The binder covered a largely acidic patch on a bacterial GyrI-like small molecule binding domain protein. A strand bearing tyrosines and aspartates ran through this patch, with helix and loop residues completing the site. The binder was a nanobody (VHH) that reached the surface with all three of its CDR loops.

Target sequence: METIVIKLNPELLENPDLDLRYTVPDRIEELSDKKIMDNGYDYLEGQNNPIGIWMKTESAEQNYQFIIDMLKKEMFLENDLSKSAEIYISKSDCDELENCKKVYPL

Starting nanobody: EVQLVESGGGLVQPGGSLTLSCAASGFTFRNYLMAWYRQAPGKKRELVAAITAEGITNYMDSVKGRFTISRDNAKNSVYLQMNSLRAEDTAVYYCARARQRTYEVLSWGQGTLVTVSS

Structure prediction before any mutation:
């Protein structure tokens, strides 16, 4: 399984809400018909405890654009996440963000 | 390198107590869910107790009221206080680092043996 990480910085959110840890991965699972599945969340290094939402999929390179497109079409708890989210990928079962490649924004 | 080192296992009589410790290194400890799992001979490894990065605890039913998980983020350590031990608690106990919500285990310790016997 390959890795997609969605990083959310609370300082950049219109409405900082910890329920994003749940609503974002749940919606991705739903819309991708479970091709992109929740792999849990953690807190990342940085000011104000950035949130890492970890996703697993068969091909991160083939699936990360789906997430970008979804974030541009939908609001999440009154946030336009396309303006503030960062997306990282890895071809491996990556457990550290520093070992993942940033693909959004470029 | 991530390391989880358990200690505190041993032989104890039924009704006795033990405290397990897990010293963690190689990652930002406060950011992860920490858990204790156990594996008895011939059985699958099972979750015993977990504590989230936010400090929320969860226990398997058979240990509720007897076991207490805690963490000390300043010492990068997680503990399992085990009271009122029973023969059924005999197992190898493993410290684990996991992601929150899904309990995807990222790292395991080598384990510490707890034997409850008269």
């Amino acid at each position: 399984m390959e890795t997609i990480v969605i990083k959310l910085n609370p300082e950049l959110l219109e409405n900082p809400d910890l329920d994003l840890r749940y609503t974002v991965p749940d919606r991705i699972e739903e819309l991708s018909d479970k091709k992109i599945m929740d792999n849990g969340y953690d807190y990342l290094e940085g000011q104000n405890n950035p949130i890492g939402i970890w996703m697993k999929t068969e091909s991160a390179e083939q699936n990360y654009q789906f997430i970008i497109d979804m974030l541009k079409k939908e609001m999440f708890l009154e946030n336009d996440l396309s303006k503030s989210a960062e997306i990282y990928i890895s071809k491996s079962d990556c457990d550290e963000l520093e070992n993942c490649k940033k693909v959004y924004p470029l | 390198e991530v390391q989880l080192v358990e200690s505190g296992g041993g032989l104890v009589q039924p009704g006795g107590s033990l405290t397990l410790s897990c010293a963690a290194s190689g990652f930002t400890f406060r950011n992860y869910l920490m858990a204790w799992y156990r594996q008895a001979p011939g059985k699958k490894r099972e979750l015993v107790a977990a504590i989230t990065a936010e400090g929320i605890t969860n226990y398997m039913d058979s240990v509720k009221g007897r076991f207490t998980i805690s963490r000390d983020n300043a010492k990068n350590s997680v503990y399992l206080q085990m009271n009122s031990l029973r023969a059924e608690d005999t197992a190898v106990y493993y410290c684990a680092r996991a992601r929150q919500r899904t309990y995807e285990v990222l790292s395991w310790g080598q384990g510490t043996l707890v034997t409850v016997s008269s």

Residues are numbered sequentially along each chain, not by an antibody scheme. All structures and outcomes came from computational prediction of the interface, and none was confirmed by experiment.

In the starting design, CDR1 residues T28 and N31 met the target's E45 and Y43, respectively. CDR2 placed A53 and E54 against the same tyrosine. CDR3 residues 99 to 102 lay along the target strand from D38 to Y41, while the binder's R97, E104 and L106 faced the target loop spanning D93 to E96.

## Trial 1: position 53

Changing A to P at position 53, in CDR2, was predicted to strengthen binding greatly, and this design became the running best. Proline rested against target Y43, as alanine had. Elsewhere, binder R99 gained a salt bridge to target D42 and binder Q100 a hydrogen bond to target Y41, while binder E54 lost its links to target R21 and Y41. Proline restricts the backbone and may have steadied the loop in a favorable shape.

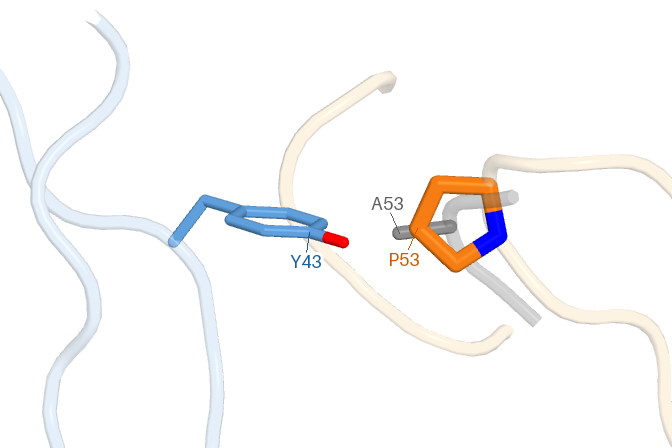
A to P at position 53 beside target Y43, with the old side chain in gray, the new one in orange and the target in blue. Only one of the repeated predictions is pictured each time, with dashes for its possible hydrogen bonds; the text counts only contacts that most of the models share.

## Trial 2: position 101

With P53 carried forward, R to E at position 101 scored far below the running best. This CDR3 arginine had lain against target Y22 and Y41 and formed salt bridges with target D26 and D38. The glutamate variant could not be placed reliably, so its contacts were unknown, but repulsion from those aspartates was a plausible cause.

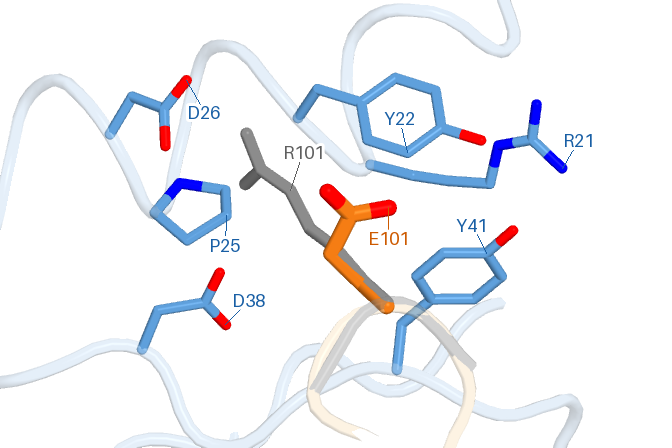
R to E at position 101, with target residues including Y22, D26, D38 and Y41.

## Trial 3: position 101

R to N at position 101 was predicted to weaken binding sharply and was discarded. Again, no trustworthy arrangement of the complex emerged. Asparagine is neutral, which suggested that avoiding repulsion was not enough and that the site needed arginine's charge, its reach, or both.

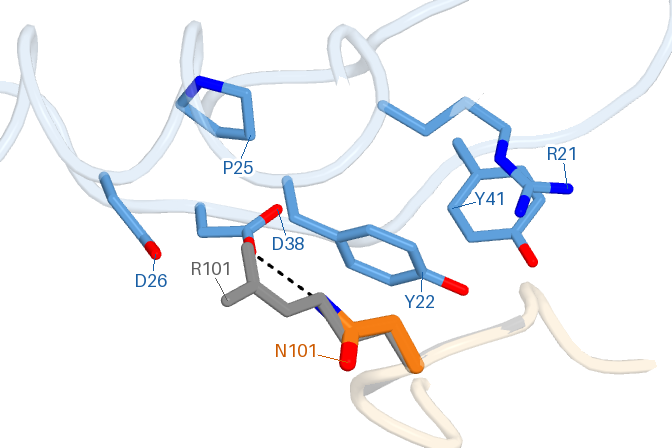
R to N at position 101, shown with target Y22, D26, D38 and Y41 and their neighbors.

## Trial 4: position 54

Replacing E with L at position 54, in CDR2, was expected to hurt considerably, so glutamate stayed. In the running best it had formed a hydrogen bond with target Y43, whereas leucine made no consistent contact with the target. The change apparently removed a useful polar interaction and supplied nothing in return.

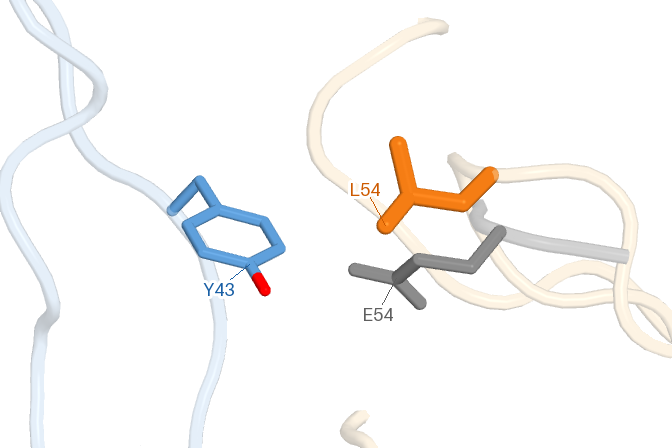
E to L at position 54, next to target Y43.

## Trial 5: position 101

R to F at position 101 was predicted to be very harmful, and arginine was retained. A phenyl ring could in principle stack with target Y22 and Y41, but it cannot pair with aspartates, and the variant's placement was uncertain. The results for acidic, neutral polar and aromatic replacements together pointed to a need for a long, positively charged side chain.

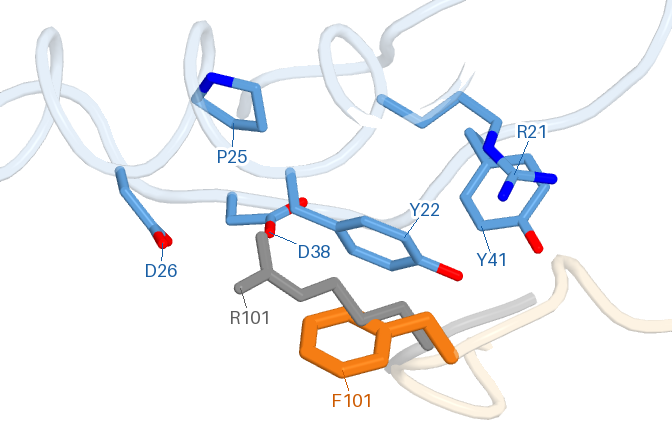
R to F at position 101, among target residues including Y22, D26, D38 and Y41.

## Trial 6: position 54

The design with E to Y at position 54 scored below the running best and was set aside. Tyrosine leaned against target Y43 but did not reproduce glutamate's hydrogen bond to it. That aromatic contact may have offered partial compensation, which would fit a smaller penalty than leucine's.

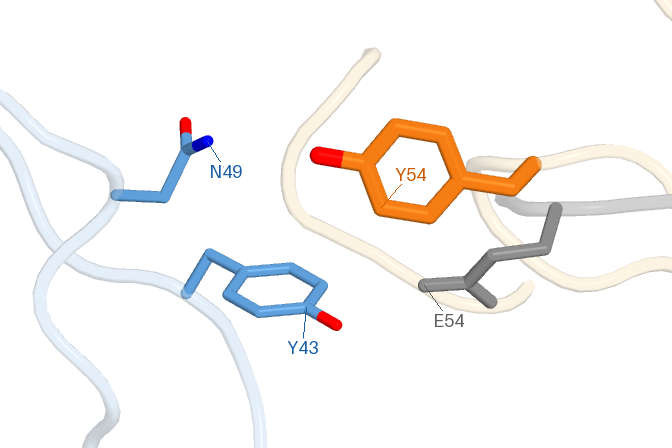
E to Y at position 54, with target Y43 and N49.

## Trial 7: position 30

R to K at position 30, in CDR1, was predicted to be harmless, but it brought no clear gain and was not kept. Arginine had only grazed target Y43, and lysine found no stable partner, although binder L106 settled against target D95. Swapping two positive residues at the edge of the interface seemed to matter little.

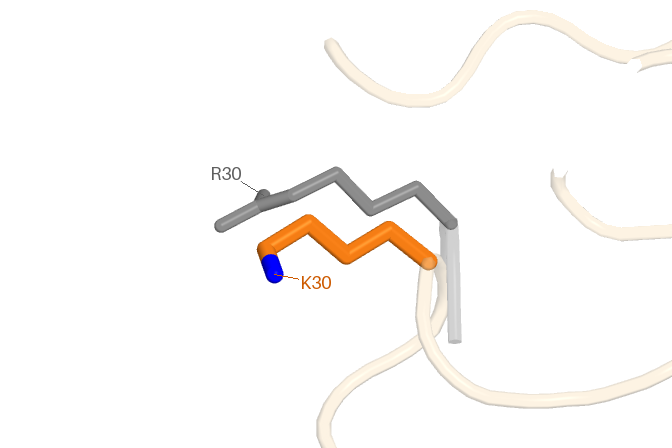
R to K at position 30, with no target residue near enough to be drawn.

## Trial 8: position 102

T to L at position 102, in CDR3, was predicted to diminish binding substantially and was dropped. Threonine had fitted against target D38, N39 and G40 and hydrogen-bonded to the backbone of the latter two. Leucine still touched D38 and N39 but lost both the hydrogen bonds and the contact with G40. A small, hydroxyl-bearing residue probably suited this exposed backbone better than a bulky nonpolar one.

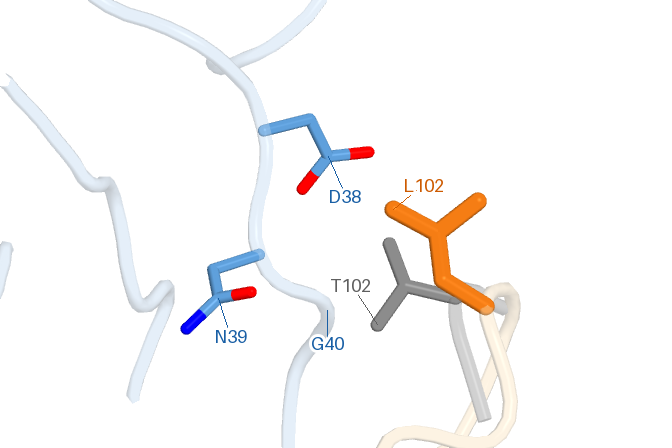
T to L at position 102, alongside target D38, N39 and G40.

## Trial 9: position 100

Changing Q to D at position 100, in CDR3, was expected to hurt, and the running best stood. Aspartate preserved glutamine's backbone pairing, additional hydrogen bond and packing with target Y41, and binder R99 gained contact with target Y41 and D42. The contacts therefore did not explain the decline, though extra negative charge near an acidic surface may have contributed.

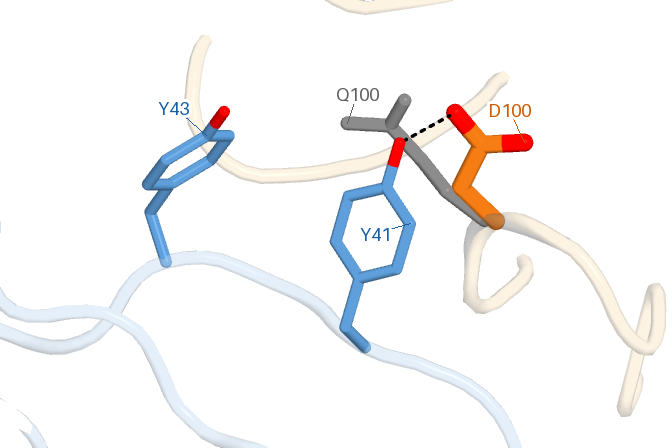
Q to D at position 100, with target Y41 and Y43.

## Trial 10: position 99

R to I at position 99, in CDR3, scored far below the running best and was rejected. Arginine had stretched across target G40 and W54 and formed a salt bridge with target D42. No dependable pose was obtained with isoleucine, whose short, branched, uncharged side chain presumably could replace neither the reach nor the charge pairing.

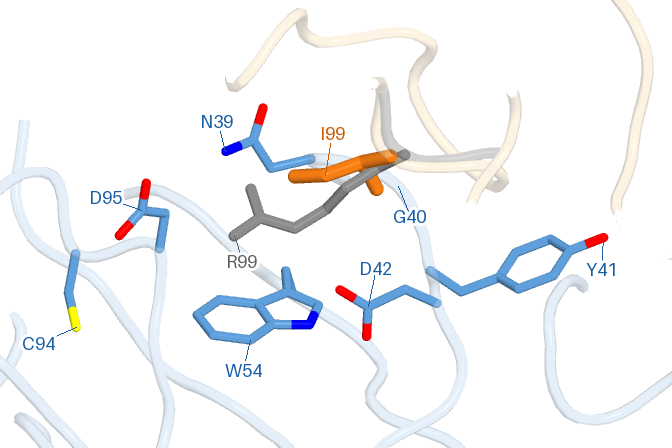
R to I at position 99, with the variant laid onto the earlier design's pose near target G40, D42, W54 and D95.

## Trial 11: position 53

P to Y at position 53 was predicted to weaken binding greatly, so proline remained. Tyrosine still contacted target Y43, and binder E54 regained its salt bridge to target R21. However, binder N31 lost its backbone pairing with Y43, and the hydrogen bonds from binder E54 to target Y43 and from binder Q100 to target Y41 disappeared. The larger residue, lacking proline's rigidity, may have shifted the neighboring loops.

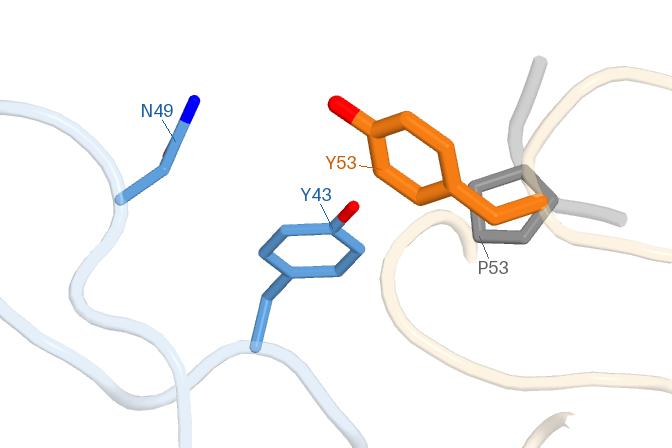
P to Y at position 53, beside target Y43 and N49.

## Trial 12: position 100

Substituting L for Q at position 100 was predicted to be highly harmful and was not carried forward. Leucine kept the backbone pairing with target Y41 and touched both Y41 and Y43, but lost glutamine's additional hydrogen bond. Target Y43 also lost its backbone pairing with binder N31, its contact with binder P53 and its hydrogen bond to binder E54. Leucine appeared to gain its new contact by crowding out those of CDR1 and CDR2.

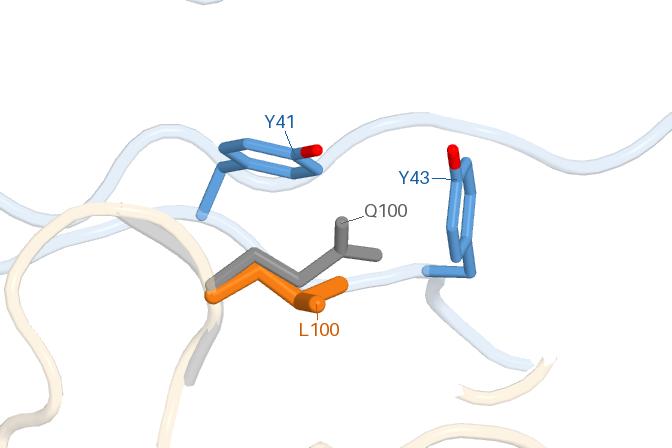
Q to L at position 100, near target Y41 and Y43.

## Trial 13: position 100

Q to G at position 100 was predicted to boost binding and gave a new running best. Of glutamine's contacts, glycine retained only the backbone pairing with target Y41, yet binder E54 recovered its salt bridge to target R21 and its hydrogen bond to target Y41. Removing the side chain may have made room for these interactions, an advantage that aspartate and leucine would not have offered.

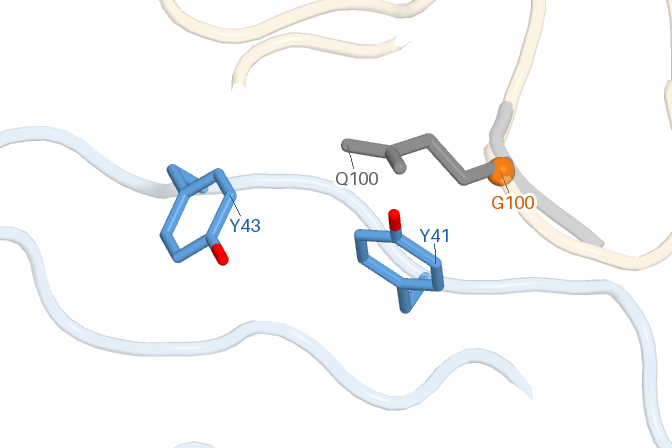
Q to G at position 100, shown with target Y41 and Y43.

## Trial 14: position 28

On the design carrying P53 and G100, T to K at position 28 was expected to hurt badly, and threonine was kept. This CDR1 residue had hydrogen-bonded to target E45. Lysine merely lay against that glutamate, forming no salt bridge despite its opposite charge. The lost hydrogen bond probably outweighed an accompanying contact between binder L106 and target D95.

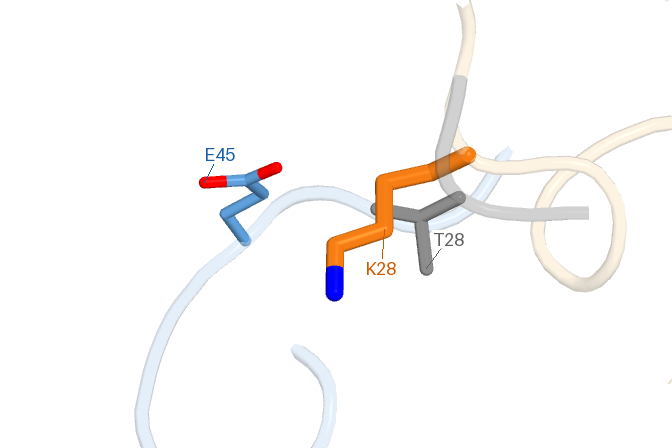
T to K at position 28, next to target E45.

## Trial 15: position 106

L to V at position 106, in CDR3, scored far below the running best and was abandoned. Leucine had only brushed target D95, whereas valine sat against it, so the local contacts did not account for the penalty. Binder E54 lost its hydrogen bond to target Y41, hinting at an indirect effect on how the nanobody was seated.

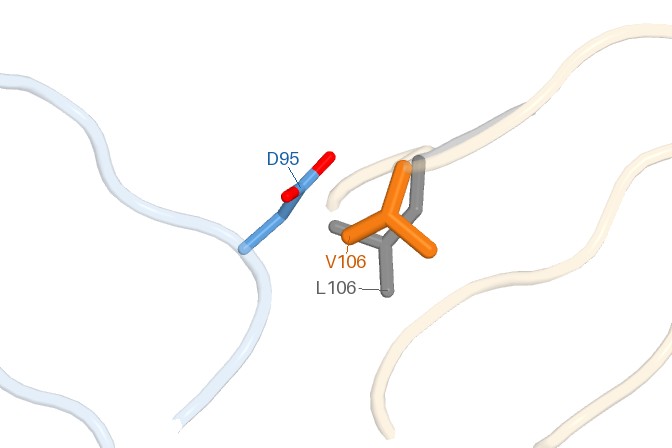
L to V at position 106, beside target D95.

## Trial 16: position 104

E to K at position 104, in CDR3, was predicted to be helpful and entered the running best. Glutamate had rested on target N39 and, in the starting design, lay close to the like-charged target D93. Lysine instead formed a salt bridge with D93. Binder E54 and R99 also gained packing against target Y41, and R99 a hydrogen bond to the backbone of target N39. Turning repulsion into attraction was the likely source of the gain.

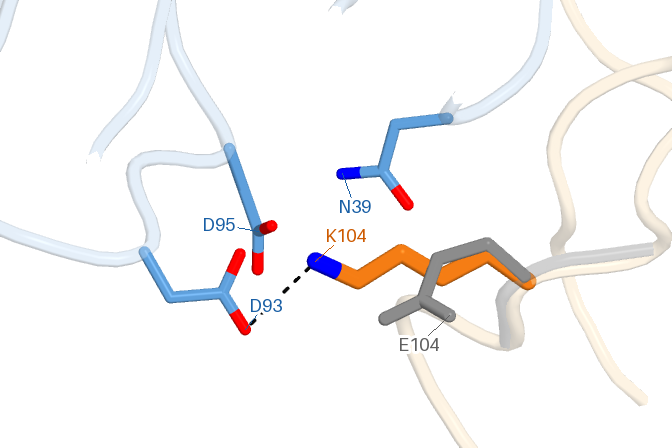
E to K at position 104, with target N39, D93 and D95.

## The resulting design and the target's preferences

The best design overall combined A to P at position 53, Q to G at position 100 and E to K at position 104. It scored far above the starting nanobody, and its interface was predicted with confidence.

Final nanobody: EVQLVESGGGLVQPGGSLTLSCAASGFTFRNYLMAWYRQAPGKKRELVAAITPEGITNYMDSVKGRFTISRDNAKNSVYLQMNSLRAEDTAVYYCARARGRTYKVLSWGQGTLVTVSS

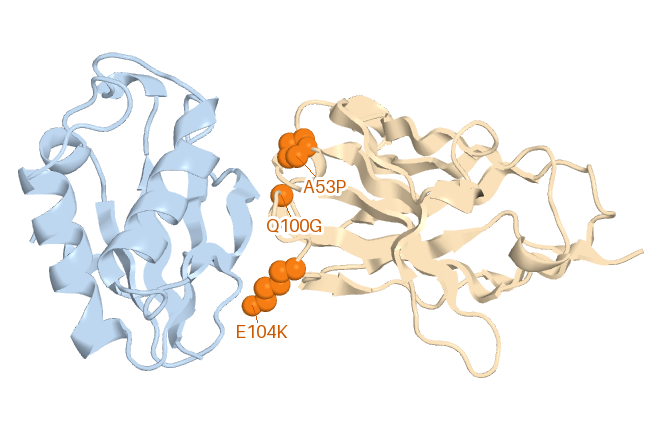
The whole final complex, with the target in pale blue, the binder in pale orange and the side chains that differ from the start as orange spheres.

The predictions favored a CDR3 that followed the target strand and brought positive charge to the surrounding acids. In the final model, binder R101 paired with target D26 and D38 while lying against Y22 and Y41, and binder R99 paired with target D42 and D95 while covering G40, Y41 and W54. Neither arginine tolerated the replacements tried. Binder K104 met target D93, and binder R97, which was never varied, met target E96.

Close to the strand, the predictions preferred compact binder residues: glycine at 100 for backbone pairing with target Y41, threonine at 102 for hydrogen bonds to the target backbone, and proline at 53 against target Y43. They also favored well-placed polar partners, namely glutamate at 54 for target R21, Y41 and Y43, and threonine at 28 for target E45.

The changes to avoid, by these predictions, were loss of arginine at binder position 99 or 101, tyrosine at 53 or 54, leucine at 54, 100 or 102, aspartate at 100 and, for unclear reasons, valine at 106. Added positive charge was favored where it formed a salt bridge, as at 104, but not where it replaced a hydrogen bond with mere proximity to an acid, as at 28.